Nanobody mutations against an SseB family protein from Lachnospira

The surface this nanobody covers on the Lachnospira SseB family protein is made of helical segments, several strands and the loops beside them, with hydrophobic side chains lying among charged ones. Every structure here is computed, and every verdict on binding is inferred from those structures, not measured.

Target sequence: MSGNKEQIDVSLIGNDKIEEAIVNIQKEPTEENLVRALSIVRHRMNDKGQLIIAVEPPLPDGKLNLKVIKTEDGQMWWIAYTSFDEELKGADNIKSTFLTDIDKLLNSALQVDEISGIIINPWNKTLMIDKELIKIIIGKE

Starting nanobody: QVQLQESGGGLVQAGGSLRLSCAASGSTISLGQMTWYRQAPGKQREWVATMLLNGRTFYASSVEGRFTLSRDNAKNTVYLQMNSLKPEDTAVYYCNLRRGDDEYWGQGTQVTVSS

Predicted starting complex, target first:
């Protein structure tokens, strides 16, 4: 079962700091504000924070089929959300969702050659995190 | 005062094309995130496409490959080129500009795609 909403909300508490960091980038898109946002994501990760992910119907082999979107250059990106409010802004795309640990999601993304990274909150408080930025968050860079 | 004005909607037969425009005044569109949404009668508003500050674009799966965002900074306008239109694309289309805490909406433009 994809979780109890009340328990899910507790595990998402603190993601507002990620959203604030993104808003600061949107106000002033500087390298300093990007670095602050990455640091906040790392802090949430180390505190066992979670993100919401959307999935497509399972692949025939039973593997989880994370929803992707494609950018103008043809790159494929996984989608994640900091809150259900963010997810709801795209309403028509809500089929099945899961909570996942930030560290599990970031590490999994590094293992999948077909994707370029993760887009957090693709229609509102948006942050694109490519694999180089993921390595920085995790501490492998 | 920031204002957004959509235009370019109308009636078109399935398979046809339209280009929507979102012209901004009081703010420079290259300083914000531009997003298109659409809402059909009796349905929730749904996301269509996003253009980030850096010009990167991405699209809902229902429109990917058919719709294209572009920007003309000299005219302070974002365009949504809609090709291979389907009756399911019938909706009021809204543009949105977000700059941090500031969010602005246009009034919407009707797109109707007949079978």
């Amino acid at each position: 079962m994809s979780g109890n909403k009340e328990q899910i909300d507790v595990s998402l508490i603190g993601n507002d700091k990620i959203e604030e960091a993104i808003v600061n980038i949107q106000k002033e898109p500087t390298e300093e504000n990007l670095v602050r946002a990455l640091s906040i994501v790392r802090h949430r990760m180390n505190d066992k924070g979670q993100l919401i992910i959307a999935v497509e119907p399972p692949l025939p082999d039973g593997k989880l089929n994370l929803k992707v979107i494609k950018t103008e250059d043809g790159q494929m990106w996984w989608i994640a959300y900091t809150s259900f409010d963010e997810e709801l802004k795209g309403a028509d795309n809500i089929k099945s969702t899961f909570l996942t640990d930030i560290d599990k999601l970031l590490n999994s993304a590094l293992q999948v050659d077909e994707i370029s990274g993760i887009i957090i909150n693709p229609w509102n408080k948006t942050l694109m995190i490519d694999k180089e930025l993921i390595k920085i968050i995790i501490g492998k860079e | 005062q920031v204002q957004l004005q959509e235009s370019g909607g109308g009636l078109v037969q399935a398979g046809g094309s339209l280009r929507l425009s979102c012209a901004a005044s009081g703010s420079t569109i290259s300083l914000g995130q531009m997003t298109w949404y659409r809402q059909a009668p009796g349905k929730q508003r749904e996301w269509v496409a996003t253009m980030l500050l850096n010009g990167r674009t991405f699209y809902a799966s229902s429109v990917e490959g058919r719709f294209t965002l572009s920007r003309d900074n000299a005219k302070n306008t974002v365009y949504l080129q809609m090709n291979s239109l389907k009756p399911e694309d019938t909706a009021v289309y809204y543009c949105n500009l977000r700059r941090g805490d500031d969010e602005y909406w246009g009034q919407g433009t009707q797109v109707t795609v007949s079978s």

Numbering runs sequentially along each chain, not by an antibody scheme, and residues belong to the nanobody unless marked as the target's. The parent is the best design so far.

How does N54L in CDR2 fare? It scores far below the starting design. N54 has no steady target contact, yet the model cannot place the mutant with confidence, so the contacts leave the loss unexplained.

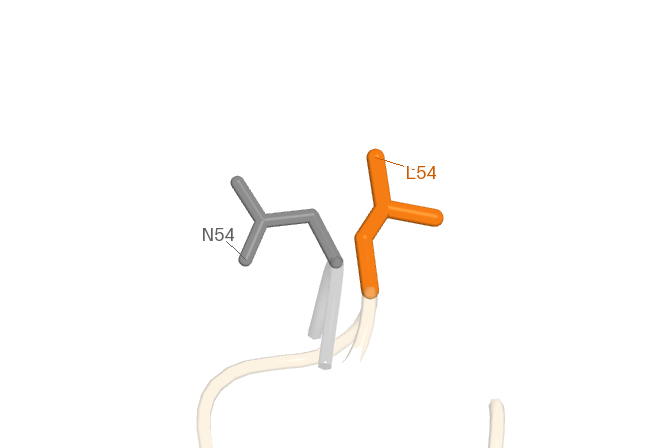
N54L overlaid on the parent's pose, with the old side chain gray, the new one orange, and no target residues (blue elsewhere) near enough to draw. Throughout, dashed lines are the polar contacts of just the one model drawn; the text goes by what most predictions agree on, which may be fewer bonds.

What do Q33N in CDR1 and L53Y and T57A in CDR2 do together? The mutant is more likely to bind, by the model, and becomes the parent. The shorter N33 keeps the hydrogen bond to target T126 and bonds to the backbone of target W123 instead of N124. Position 53 moves from target P29 to Q26, while A57 keeps the backbone bonds to target E72. Framework Y37 shifts to target K89 and A91. No single mutation can take the credit.

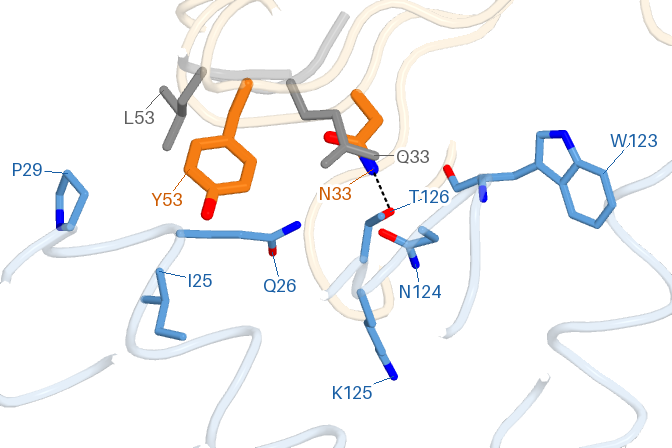
Q33N and L53Y with target Q26, P29, W123, N124 and T126.

What follows from A57G? It scores below the parent. Alanine's backbone bonds to target E72 give way to a glancing touch, and neighboring R56 loses its salt bridge to that residue. Glycine's flexibility may loosen this stretch.

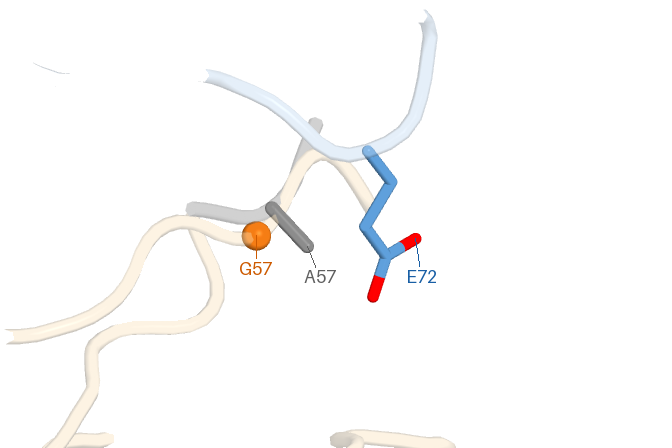
A57G beside target E72.

How do L31G in CDR1 and F58M in CDR2 fare? They score above the parent and are carried forward. L31 has no steady contact, whereas the G31 backbone bonds to target Q26. M58 keeps phenylalanine's packing against target I69 and P122, though not T71 and I119. Y53 and Y59 gain bonds to the backbones of target T126 and K70, respectively. Either mutation, or both, could be responsible.

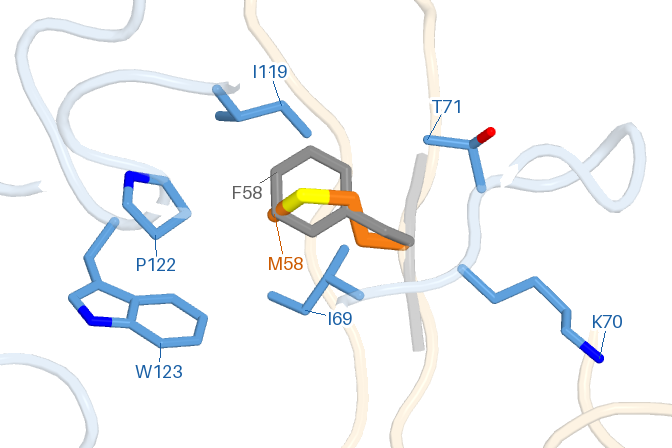
F58M with target I69, T71, I119 and P122.

What if N54L is paired with R98A in CDR3? By the model, the mutant is less likely to bind. L54 rests against target M128, which asparagine only grazes. A98 keeps arginine's contact with target N124 but loses target K89. The R56 salt bridge to target E72 and the Y59 bond to target K70 also disappear, so the cause is hard to assign.

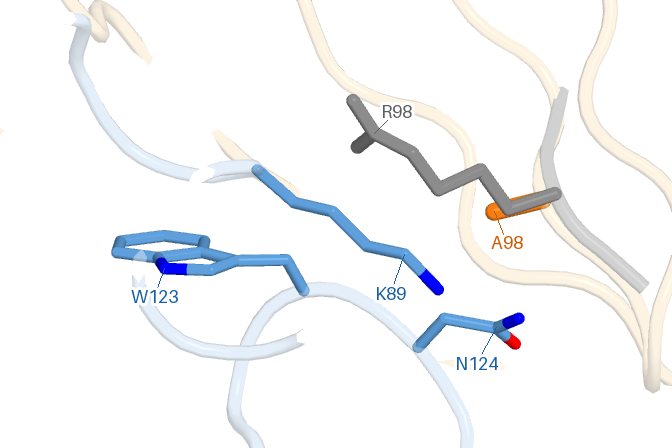
R98A with target K89, W123 and N124.

And R98L alone? It scores far below the parent. Arginine lies against target K89 and N124, while leucine yields no reliable binding arrangement. A branched, nonpolar side chain may suit this polar patch poorly.

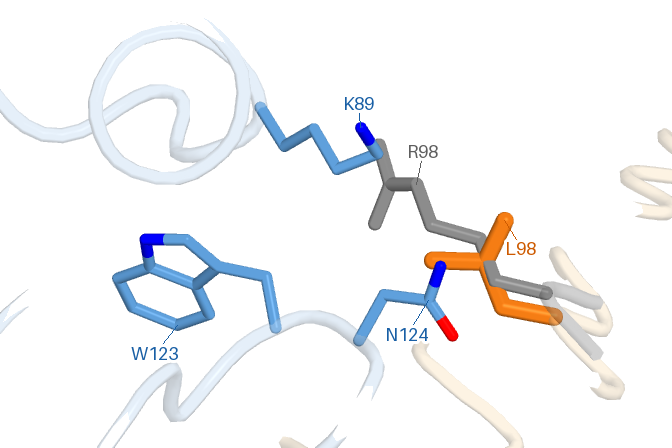
R98L with target K89, W123 and N124.

What comes of Y53W, Y59F and D101Q? The mutant scores about level with the parent, which stays. W53 retains the bond to the backbone of target T126 and trades packing there for target I25. F59 keeps tyrosine's contacts with target K70 and E72, while Q101 in CDR3 loses the salt bridge to target K125. The effects may be small or may cancel.

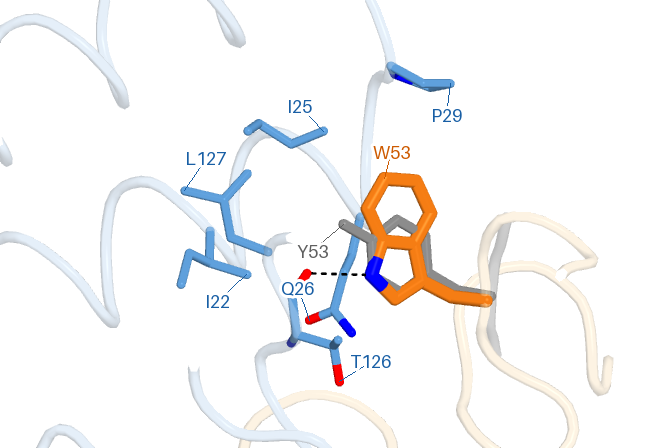
Y53W with target I25, Q26 and T126.

How does M58F fare with R98A? The model makes this mutant far less likely to bind. F58 adds target W123 to its contacts, but framework W47 loses target I69, and both position 98 and Y37 lose target K89. The rigid ring may displace its neighbors, though its effect cannot be separated from the loss of arginine.

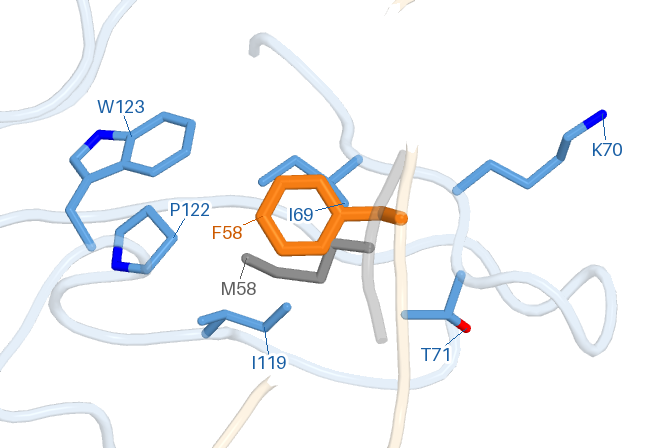
M58F with target I69, P122 and W123.

What does R98M do? It scores far below the parent. Methionine touches target K89 and N124 just as arginine does, so the contacts do not explain the drop. Since every mutant with alanine, leucine or methionine here loses ground, arginine's charge or polar tip may matter.

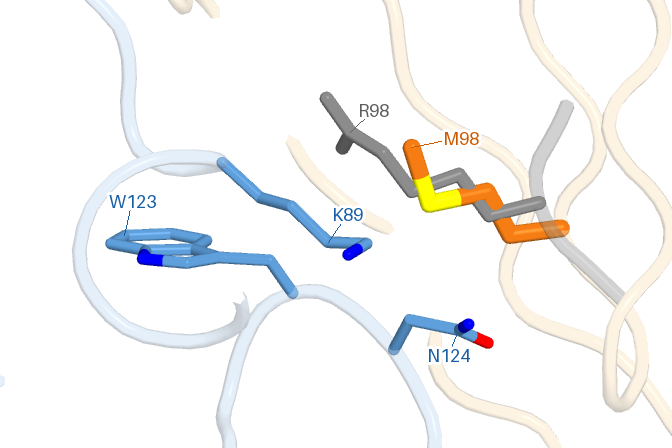
R98M with target K89, W123 and N124.

What about L52T in CDR2? It scores above the parent and replaces it. Threonine keeps leucine's contact with target T126 and gives up target M128. Meanwhile N33 settles against target W123, M58 reaches target I119, and the G100 backbone bonds to target Q26. A smaller side chain may let the surrounding interface fit more closely.

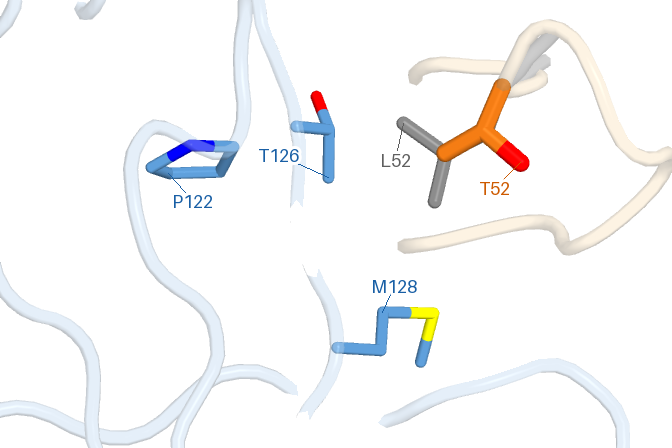
L52T with target P122, T126 and M128.

How do Y53R, Y59F and R99E fare together? The mutant is far less likely to bind, by the model, which finds no dependable placement for it. In the parent, Y53 lies against target I25, Q26 and T126, Y59 meets target K70 and E72, and R99 only brushes the surface. Y59F appeared earlier in a neutral mutant, so the lost ring at 53 or the reversed charge at 99 seems the likelier cause.

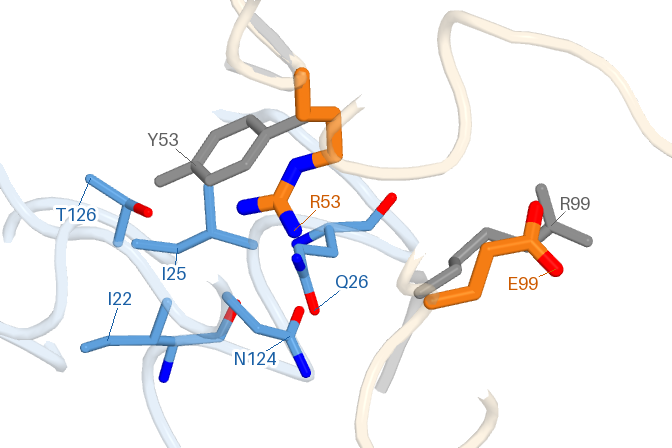
Y53R and R99E overlaid on the parent's pose, with target I25, Q26, N124 and T126.

What is the effect of R56L in CDR2? It scores below the parent. Leucine packs against target T71 and M128 but cannot reproduce arginine's hydrogen bond to target T71 or its salt bridges to target E72 and D73. A57 and Y59 each lose a backbone bond too. This acidic loop appears to favor a positive partner.

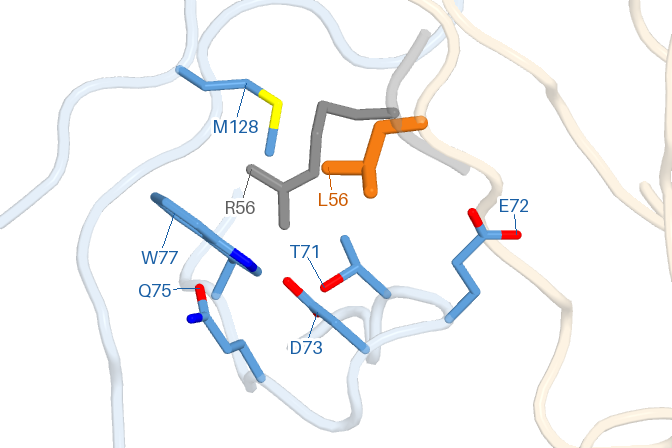
R56L with target T71, E72, D73 and M128.

What happens with N33T and T52L? The pair is less likely to bind than the parent, by the model. T33 still touches target W123 but lacks asparagine's hydrogen bonds to target W123 and T126. L52 stays against target T126, while Y53 loses some packing. Undoing the favorable L52T may account for part or all of the drop.

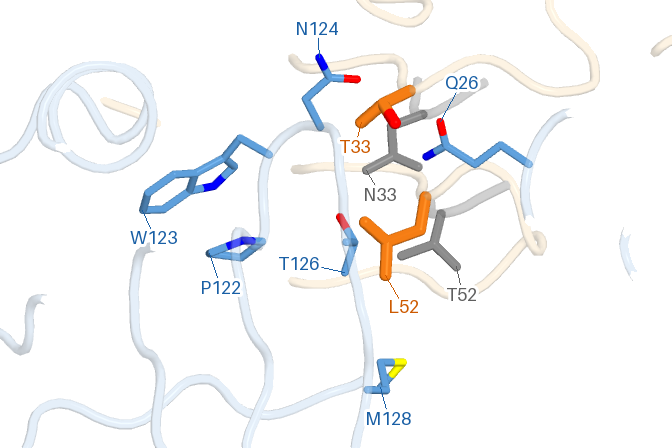
N33T and T52L with target W123, T126 and M128.

Where does Y59Q land? It scores about the same as the parent and is not kept. Glutamine loses the ring's packing against target E72 but preserves the backbone bond to target K70, suggesting that the main chain matters more here.

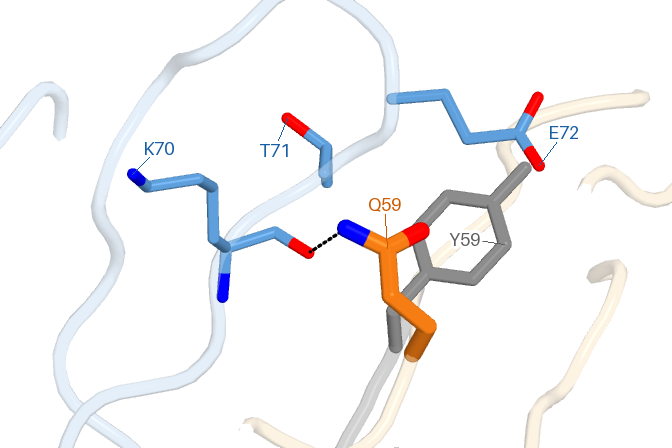
Y59Q with target K70, T71 and E72.

How does N33Y compare? It scores far below the parent. Tyrosine bonds to target Q26 and T126 and packs more widely, but gives up the bond to the backbone of target W123. T52 loses its contact with target T126, and Y53 its hydrogen bond there. The large ring may gain its contacts at its neighbors' expense.

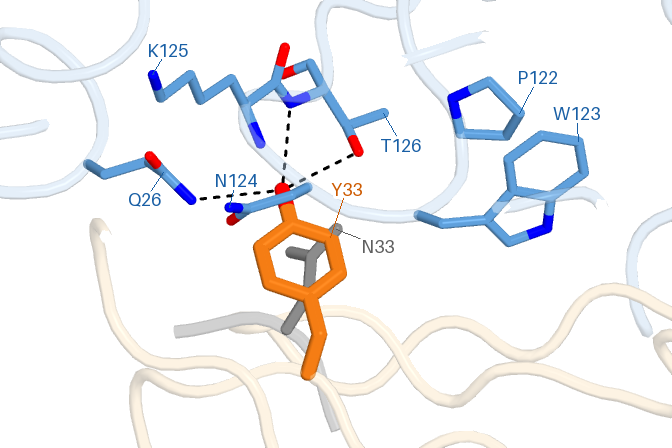
N33Y with target Q26, W123, N124 and T126.

What do N33G and R56Y do together? By the model, the mutant is far less likely to bind. No credible complex emerges, so the cause is uncertain. Glycine lacks the amide that can bond to target W123 and T126, and tyrosine lacks the charge that pairs with target E72 and D73.

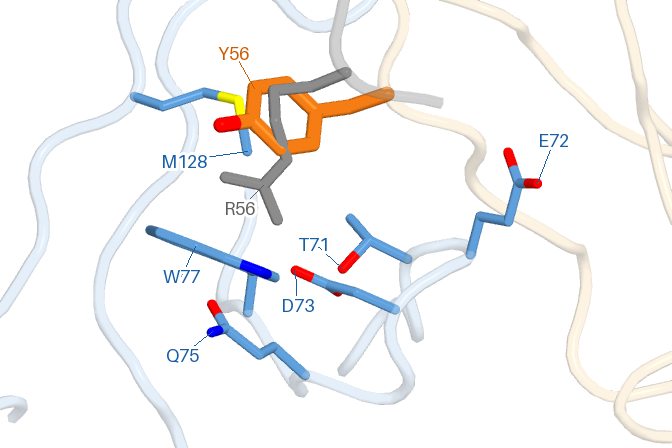
R56Y with target T71, E72, D73 and M128.

And N33P with A57T? This mutant scores far below the parent. Its position on the target is unresolved, leaving no counterpart to the parent's bonds from N33 to target W123 and T126, or from A57 to target E72. Threonine makes those bonds at 57 in the starting design, so suspicion falls on proline, which constrains the backbone and cannot donate a hydrogen bond.

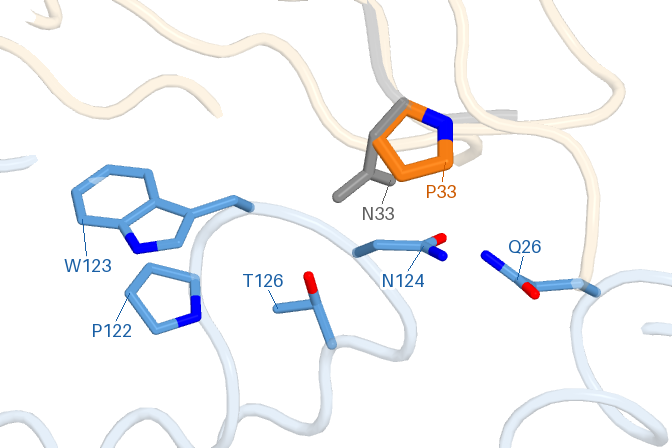
N33P overlaid on the parent's pose, with target W123, N124 and T126.

The best design overall carries L31G, Q33N, L52T, L53Y, T57A and F58M. It scores far above the start, and its interface is predicted with confidence.

Final nanobody: QVQLQESGGGLVQAGGSLRLSCAASGSTISGGNMTWYRQAPGKQREWVATMTYNGRAMYASSVEGRFTLSRDNAKNTVYLQMNSLKPEDTAVYYCNLRRGDDEYWGQGTQVTVSS

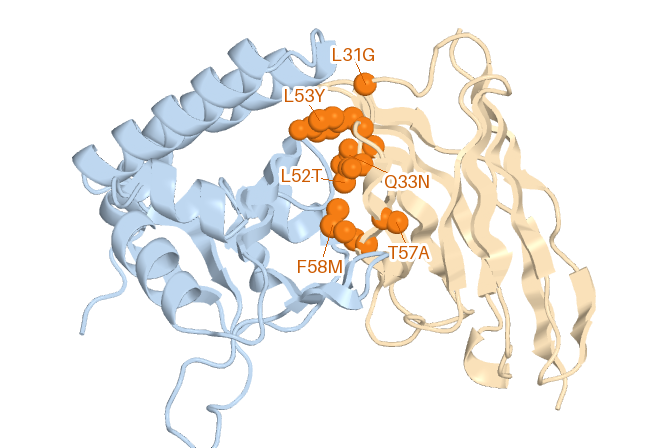
The whole final complex, with the target pale blue, the nanobody pale orange, and side chains that differ from the start as orange spheres.

Against this target, the predictions favor a compact hydrogen-bonding asparagine at 33 for target W123 and T126, a small threonine at 52, and an aromatic ring at 53 beside target I25 and Q26. They favor arginine at 56 for acidic target E72 and D73, and at 98 beside target N124, despite the like charge of target K89. M58 and framework W47 cover the hydrophobic patch around target I69, with Y37 and E64 adding contacts to target K89 and K70, respectively. Positions 57 and 59 appear to work mainly through their backbones, with room for different side chains at 59. The predictions disfavor glycine at 57, a bulky ring at 33, leucine at 52 or 54, and nonpolar replacements for either arginine.